Researcher: The target is an antibiotic biosynthesis monooxygenase from Actinomycetes, and the binder is a nanobody.

Target sequence: MIVRLWRAAVLTGQELEYDAFARDVSQPMFEQQEGFRGVMFSRSGERCLVITLWADQASLETLAASPRYHETVKRISALIQPETTTEVYEVQGGNLTGTSRTG

Starting nanobody: EVQLVESGGGLVQPGGSLTLSCAASGFTFSSSLMAWYRQAPGKKRELVAYIFDDSTTNYMDSVKGRFTISRDNAKNSVYLQMNSLRAEDTAVYYCAKVSPEYFGYYGEYIDYWGQGTLVTVSS

Predicted complex (target, then binder):
């Protein structure tokens, strides 16, 4: 299993638009990808951290080649500072607790 | 093999203009996300601008309104028009391919950089 960390800064005053975009556009896009296992959208003020979980490296490569992903990246670029970072790790162990909570 | 060759750097006075070019080969250029980065002496390499396959662009605030990124898919080339140049724009400028595989990238570097072209803004 693969964890992907994406970091960006939301443009000042675009935080609500970003949050709506994450909920209504980014999340459905991720959920329809083969090998998708989970997503968390988080912010500290304007600083964003998006964590996604994937079955394997091939699933990430399929995401990266996806036209829906490319369109999503293009659209989000209007709400964030241009500079972003991506880190990818192999999951070595652990779990997520709580499976029926609201968020 | 992926190759990116920057050109067009040189010495220019403050307020001057310069056009950088990047010739690309070894990949499907027309579907790629391309970028310009720069590295000033003693500083980290920083993003300047990027351009999507359909020519949609984005710029760092420090260069907005002064720099224009463009591409010619028929020539496999990306350009950076730099206007109203300032001393702080002095750097080595690098062309980069921002690949979809970047999201599967493990580590802190982009695998596909050019050799760079030096821009010096000085009176």
């Amino acid at each position: 299993m693969i964890v992907r960390l994406w970091r960006a800064a939301v443009l000042t005053g675009q935080e609500l638009e970003y949050d709506a975009f994450a909920r209504d556009v980014s999340q459905p896009m991720f959920e329809q990808q083969e090998g998708f296992r989970g997503v968390m959208f988080s912010r500290s003020g304007e600083r964003c951290l998006v964590i996604t979980l994937w079955a394997d490296q091939a699933s990430l490569e399929t995401l990266a080649a996806s036209p829906r992903y490319h369109e999503t990246v293009k659209r989000i670029s209007a709400l964030i500072q241009p500079e972003t970072t991506t880190e990818v790790y192999e999951v070595q162990g652990g779990n997520l607790t709580g499976t029926s909570r609201t968020g | 093999e992926v190759q990116l060759v920057e050109s067009g750097g040189g010495l220019v006075q403050p307020g001057g203009s310069l056009t950088l070019s990047c010739a690309a080969s070894g990949f499907t250029f027309s579907s790629s996300l391309m970028a310009w980065y720069r590295q000033a002496p003693g500083k980290k390499r920083e993003l300047v601008a990027y351009i999507f396959d359909d020519s949609t662009t984005n710029y760092m605030d420090s260069v907005k309104g002064r720099f224009t990124i463009s591409r010619d898919n028929a020539k496999n080339s990306v350009y950076l028009q730099m206007n109203s140049l300032r001393a702080e724009d002095t750097a080595v400028y690098y062309c980069a391919k921002v690949s979809p595989e970047y999201f599967g990238y493990y580590g802190e570097y982009i695998d596909y950089w050019g050799q760079g072209t030096l821009v010096t803004v000085s009176s």

Which part of the target matters here?

Modeller: The site combines helical residues between Q57 and A78, a loop from Q81 to T84, and the strand residues R4 and T85 to V88. Numbering runs sequentially along each chain, without an antibody numbering scheme. All the structures and binding effects we discuss are predicted, not measured. Each variant is compared with the working design, meaning the best one so far.

Researcher: What does Y to E at position 59, in the nanobody's CDR2 loop, do?

Modeller: That variant is expected to be a weaker binder than the start. It trades an aromatic ring for a negative charge, but neither design has a reliable placement on the target, so contacts cannot explain the difference. Y59 stays.

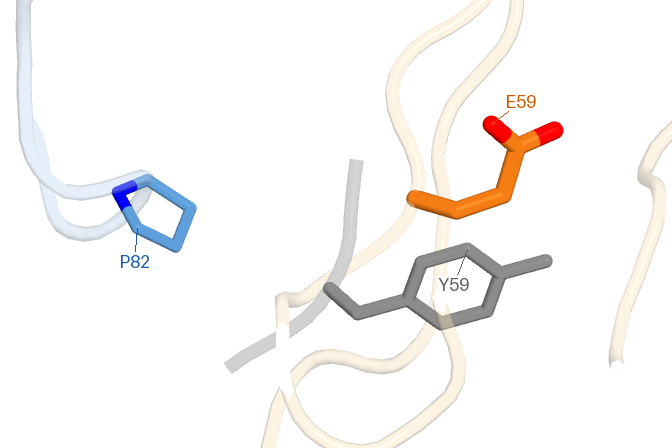
Y to E at position 59 beside target P82, with the old side chain gray, the new one orange and the target blue. Each close-up shows one of several predicted models, with close polar atoms joined by dashes; a bond that most other predictions lack is treated as absent in the text.

Researcher: And D to Q at position 53, also in CDR2?

Modeller: Again a weaker binder is expected. Glutamine removes a charge and adds length, but with both placements uncertain, no particular contact can be blamed. The start remains the working design.

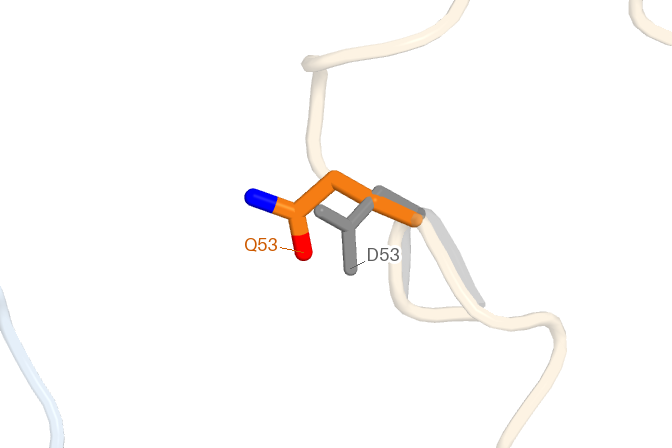
D to Q at position 53, overlaid, with no target residue near enough to draw.

Researcher: What about E to V at position 101, in CDR3?

Modeller: This is expected to be a far stronger binder, and it becomes the working design. The glutamate version has no dependable placement, whereas V101 nestles against target L60, L63, A64 and Y69, and its backbone hydrogen bonds to target R4. That patch is largely hydrophobic, so it probably welcomes a small nonpolar side chain, while glutamate would pay heavily to shed its water there.

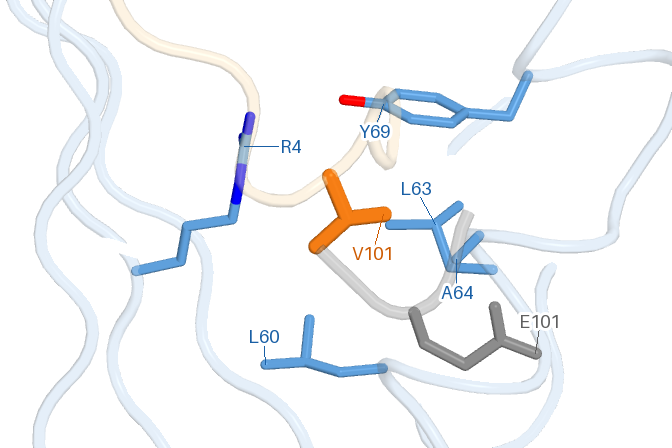
E to V at position 101, overlaid among target R4, L60, L63, A64 and Y69.

Researcher: With V101 in place, how does T to W at position 56 fare?

Modeller: It is expected to be a much weaker binder. In CDR2, T56 rests against target K74, and with tryptophan the complex becomes uncertain. The large indole may not fit where the compact threonine does, so T56 is kept.

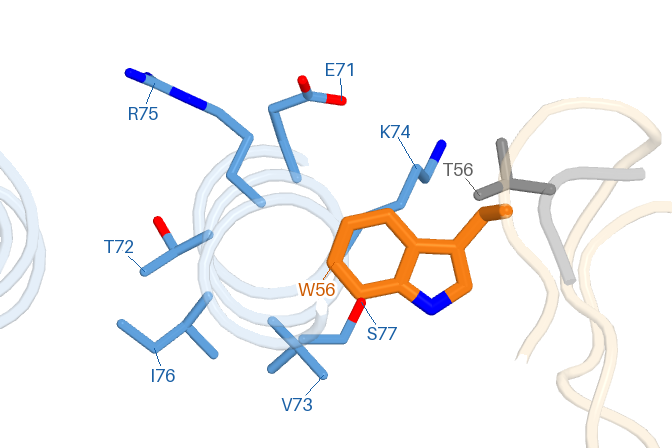
T to W at position 56, overlaid beside target residues E71 to S77.

Researcher: What happens with N to A at position 58?

Modeller: A much weaker binder is expected. This CDR2 asparagine hydrogen bonds to target S77, and the alanine variant cannot be placed with confidence. A methyl side chain cannot hydrogen bond, which suggests that a polar link to this helix matters. The working design keeps N58.

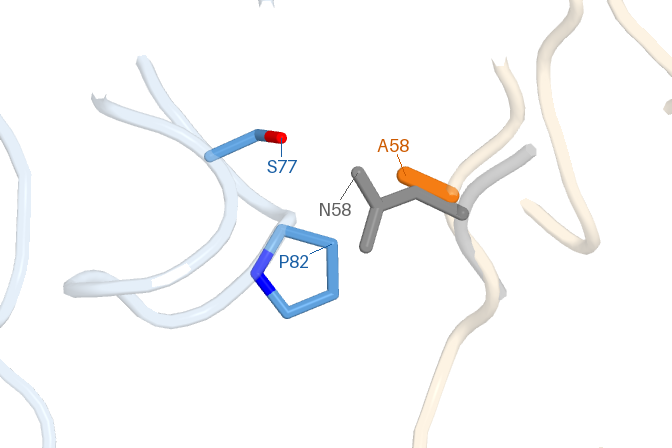
N to A at position 58, with target S77 and P82.

Researcher: And D to R at position 54?

Modeller: That variant is expected to be a far weaker binder. D54, in CDR2, lies against target K74 and forms a salt bridge with it. Arginine leaves no trustworthy arrangement, plausibly because it brings a positive charge toward a positive lysine. D54 stays.

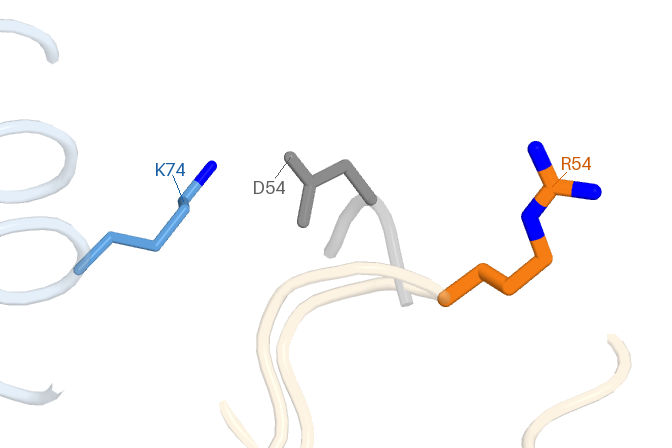
D to R at position 54, overlaid beside target K74.

Researcher: In CDR3, what comes of P to S at position 100?

Modeller: The expectation is a much weaker binder. P100 sits against target Y69, H70 and V73, with a hydrogen bond from its backbone to Y69. With serine, the docking is unresolved. Proline offers a nonpolar ring and restricts the backbone, and losing either could unsettle the loop, so it is retained.

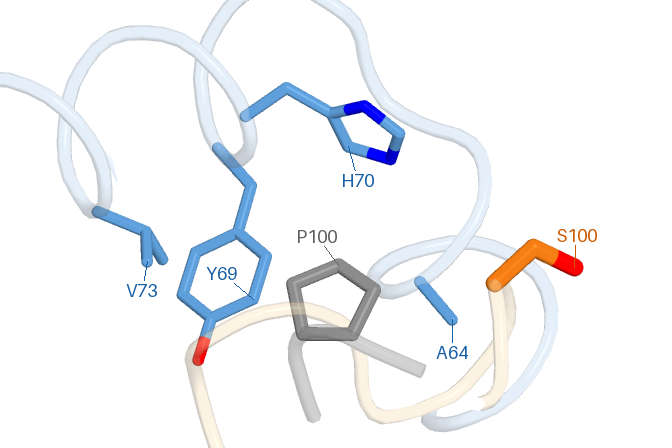
P to S at position 100, overlaid near target A64, Y69, H70 and V73.

Researcher: How about F to L at position 52?

Modeller: It is expected to be a far weaker binder. The ring of F52, in CDR2, presses on target V73 and K74, while the leucine variant finds no convincing placement. Leucine is still hydrophobic, so the breadth and flatness of phenylalanine may be what suit this helix surface. F52 stays.

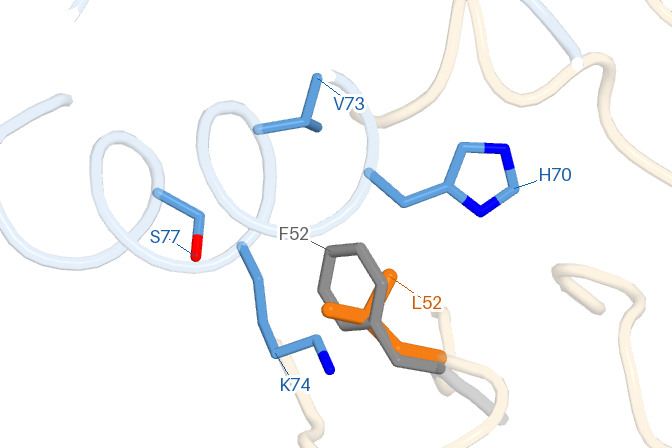
F to L at position 52, overlaid near target H70, V73, K74 and S77.

Researcher: What does F to Y at position 103 give?

Modeller: A variant expected to be a much weaker binder, so it is set aside. F103, in CDR3, hydrogen bonds through its backbone to target T86, and with tyrosine the complex is poorly defined. Tyrosine has the same backbone, so that contact does not explain why one added hydroxyl costs so much.

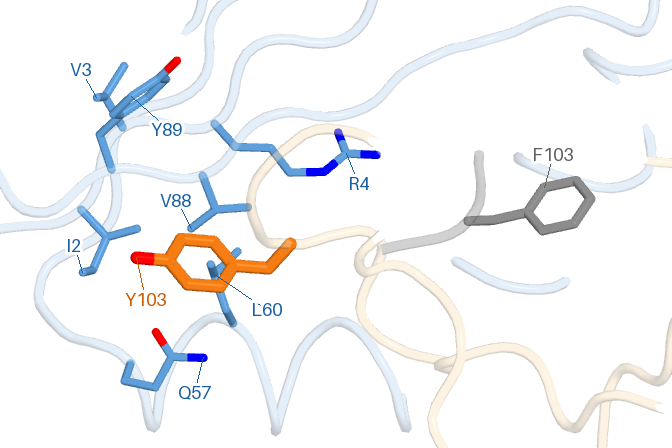
F to Y at position 103, overlaid with target residues including R4, Q57, L60 and V88.

Researcher: And D to W at position 54?

Modeller: This is expected to be a far weaker binder, and D54 remains. Tryptophan cannot reproduce the salt bridge to target K74, and no reliable placement emerges. Since tryptophan is neutral, charge repulsion cannot be the whole story at this position. Losing the acid may be enough.

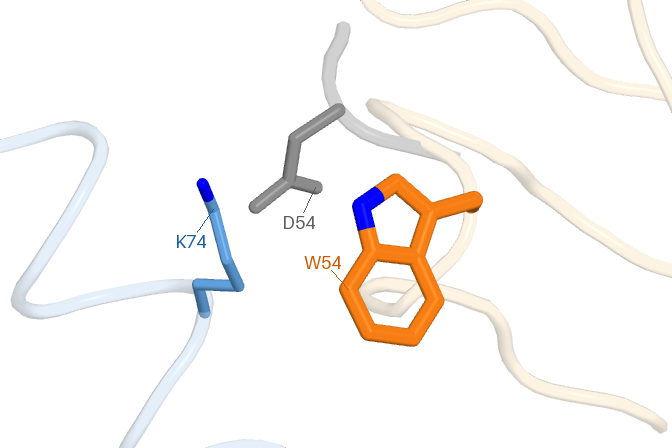
D to W at position 54, overlaid beside target K74.

Researcher: What about F to Y at position 52?

Modeller: Here too a much weaker binder is expected. Phenylalanine's contacts with target V73 and K74 give way to an uncertain complex, although the ring survives. The hydroxyl may crowd the helix or be costly to bury. Together with leucine, this suggests that both shape and nonpolar character count, and F52 is kept.

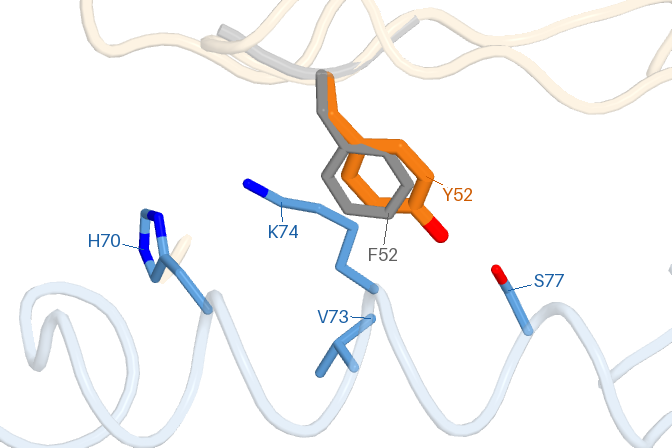
F to Y at position 52, overlaid near target H70, V73, K74 and S77.

Researcher: How does Y to R at position 102 compare?

Modeller: Against the working design, it is expected to be a far weaker binder. Y102, in CDR3, hydrogen bonds to target Q57 and leans on target V88. The arginine variant has no settled position. Arginine can donate hydrogen bonds, but probably cannot match a rigid ring with a polar tip, so Y102 stays.

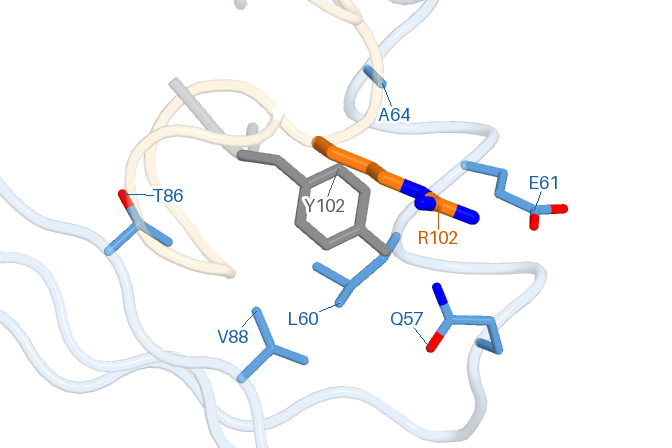
Y to R at position 102, overlaid with target residues including Q57, E61 and V88.

Researcher: And D to Y at position 54?

Modeller: A much weaker binder is expected, so the mutation is dropped. The charge pairing with target K74 is lost and the placement becomes doubtful. Tyrosine's hydroxyl is polar, but it appears to be no substitute for a carboxylate.

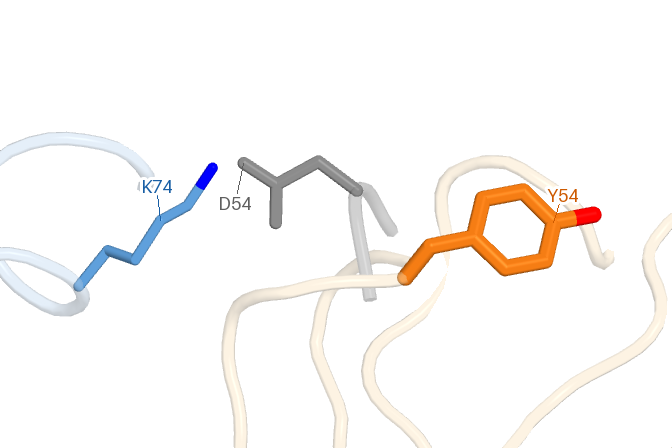
D to Y at position 54, overlaid beside target K74.

Researcher: What follows from F to R at position 103?

Modeller: That is expected to be a far weaker binder. Phenylalanine has its backbone bond to target T86, whereas arginine yields no dependable contacts. A flexible, charged side chain might change how CDR3 sits, though the contacts do not establish that. F103 is retained.

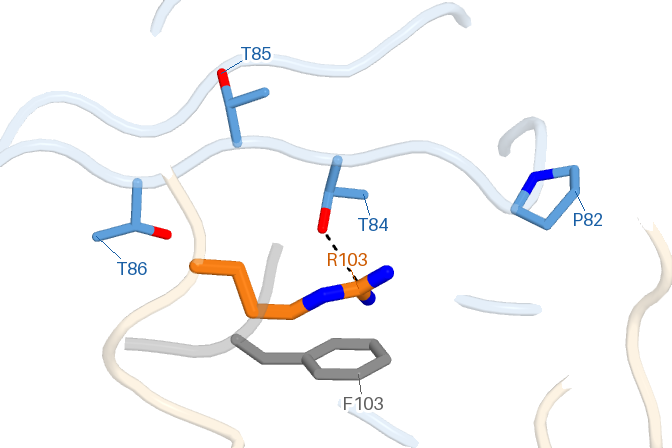
F to R at position 103, with target P82, T84, T85 and T86.

Researcher: What about G to S at position 104?

Modeller: This variant is expected to be a stronger binder. The CDR3 glycine only grazes target T84 and T85, while serine hydrogen bonds to the backbone of target T86. An exposed strand backbone offers partners for a small polar residue, and serine may also make the loop less floppy. S104 joins V101 in the working design.

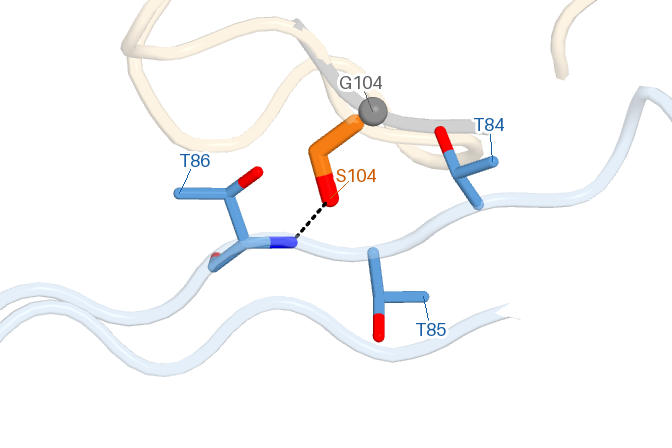
G to S at position 104, with target T84, T85 and T86.

Researcher: On that background, how does F to I at position 103 do?

Modeller: It is expected to be a much weaker binder. Both residues make the same backbone hydrogen bond to target T86, so the contacts leave the loss unexplained. With tyrosine and arginine also disfavored, phenylalanine's particular shape may support the loop. It stays.

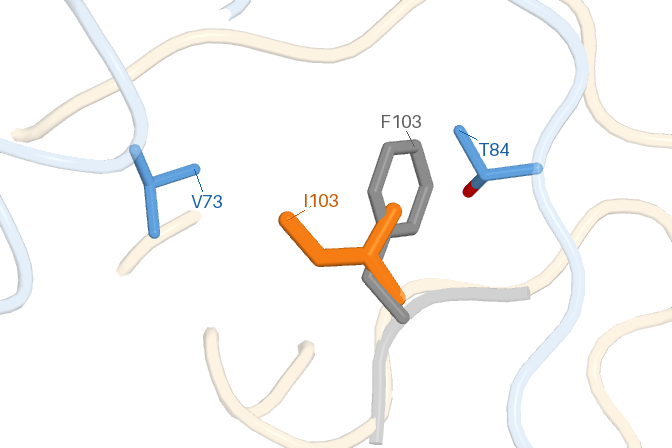
F to I at position 103, with target V73 and T84.

Researcher: And D to I at position 54?

Modeller: Once more a far weaker binder is expected, and D54 is kept. Isoleucine cannot form the salt bridge to target K74, and the nanobody's position becomes unclear. It is nearer aspartate's size than arginine, tryptophan or tyrosine, so the missing negative charge is the simplest explanation for all four.

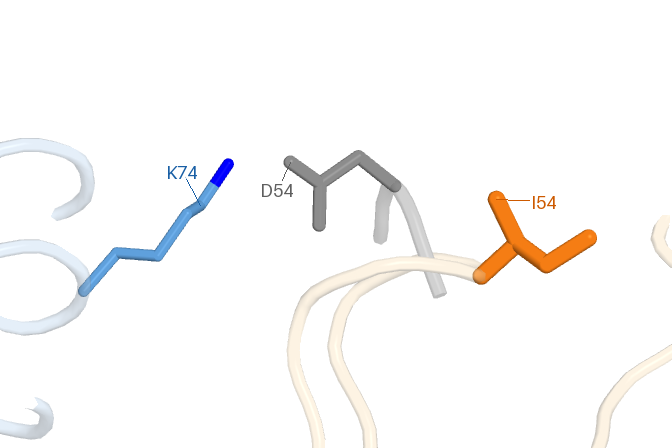
D to I at position 54, overlaid beside target K74.

Researcher: What does N to R at position 58 do?

Modeller: The result is expected to be a far stronger binder, and R58 is carried forward. In the design containing S104, N58 only brushes target S77 and P82. Arginine hydrogen bonds to both the side chain and backbone of target S77 and lies against S77 and A78. Its reach and multiple donors probably secure this end of the helix, which asparagine does loosely and alanine's side chain cannot.

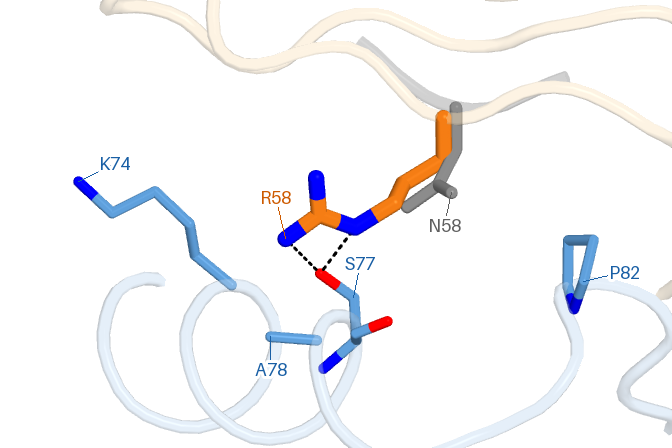
N to R at position 58, with target K74, S77, A78 and P82.

Researcher: Which design ranks highest overall?

Modeller: The one combining E to V at position 101, G to S at position 104 and N to R at position 58. It is expected to be a far stronger binder than the start, and its interface is predicted with confidence.

Its sequence: EVQLVESGGGLVQPGGSLTLSCAASGFTFSSSLMAWYRQAPGKKRELVAYIFDDSTTRYMDSVKGRFTISRDNAKNSVYLQMNSLRAEDTAVYYCAKVSPVYFSYYGEYIDYWGQGTLVTVSS

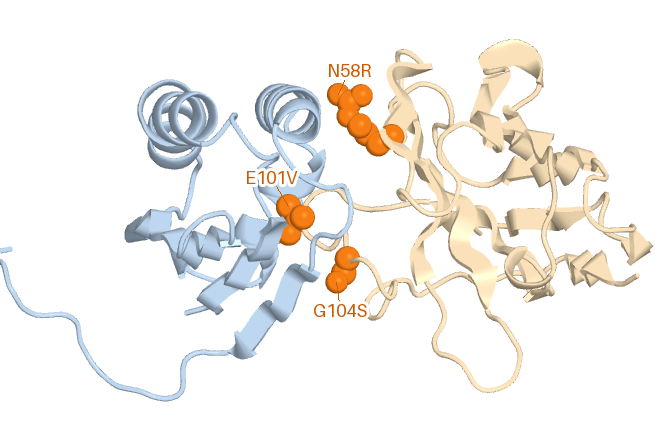
The whole final complex, with the target pale blue, the nanobody pale orange and the side chains that differ from the start as orange spheres.

Researcher: So what does this target want from a binder?

Modeller: In CDR2, the predictions favor a close fit to the helix carrying target K74. That means a plain aromatic ring at binder position 52, an acid at 54, a compact residue such as threonine at 56, and a long hydrogen bond donor at 58 to reach target S77.

In CDR3, they favor proline at 100 against target Y69 and V73, and a small hydrophobic residue at 101 for the patch around target L60. Tyrosine at 102 touches target V88 and, in the final design, hydrogen bonds to target Q57 and E61. Phenylalanine at 103 and serine at 104 both bond to target T86. Binder M60, in the framework, along with Y105 and Y109, adds contacts along target P82 to V88, though no variant tests their contribution.

The predictions argue against glutamate at 101, losing the acid at 54, tryptophan's bulk at 56, alanine at 58, and giving up the rings at 100 and 102. They also warn against assuming a conservative swap is safe: at 52 and 103, neither tyrosine nor the branched hydrophobic residue tried stands in for phenylalanine.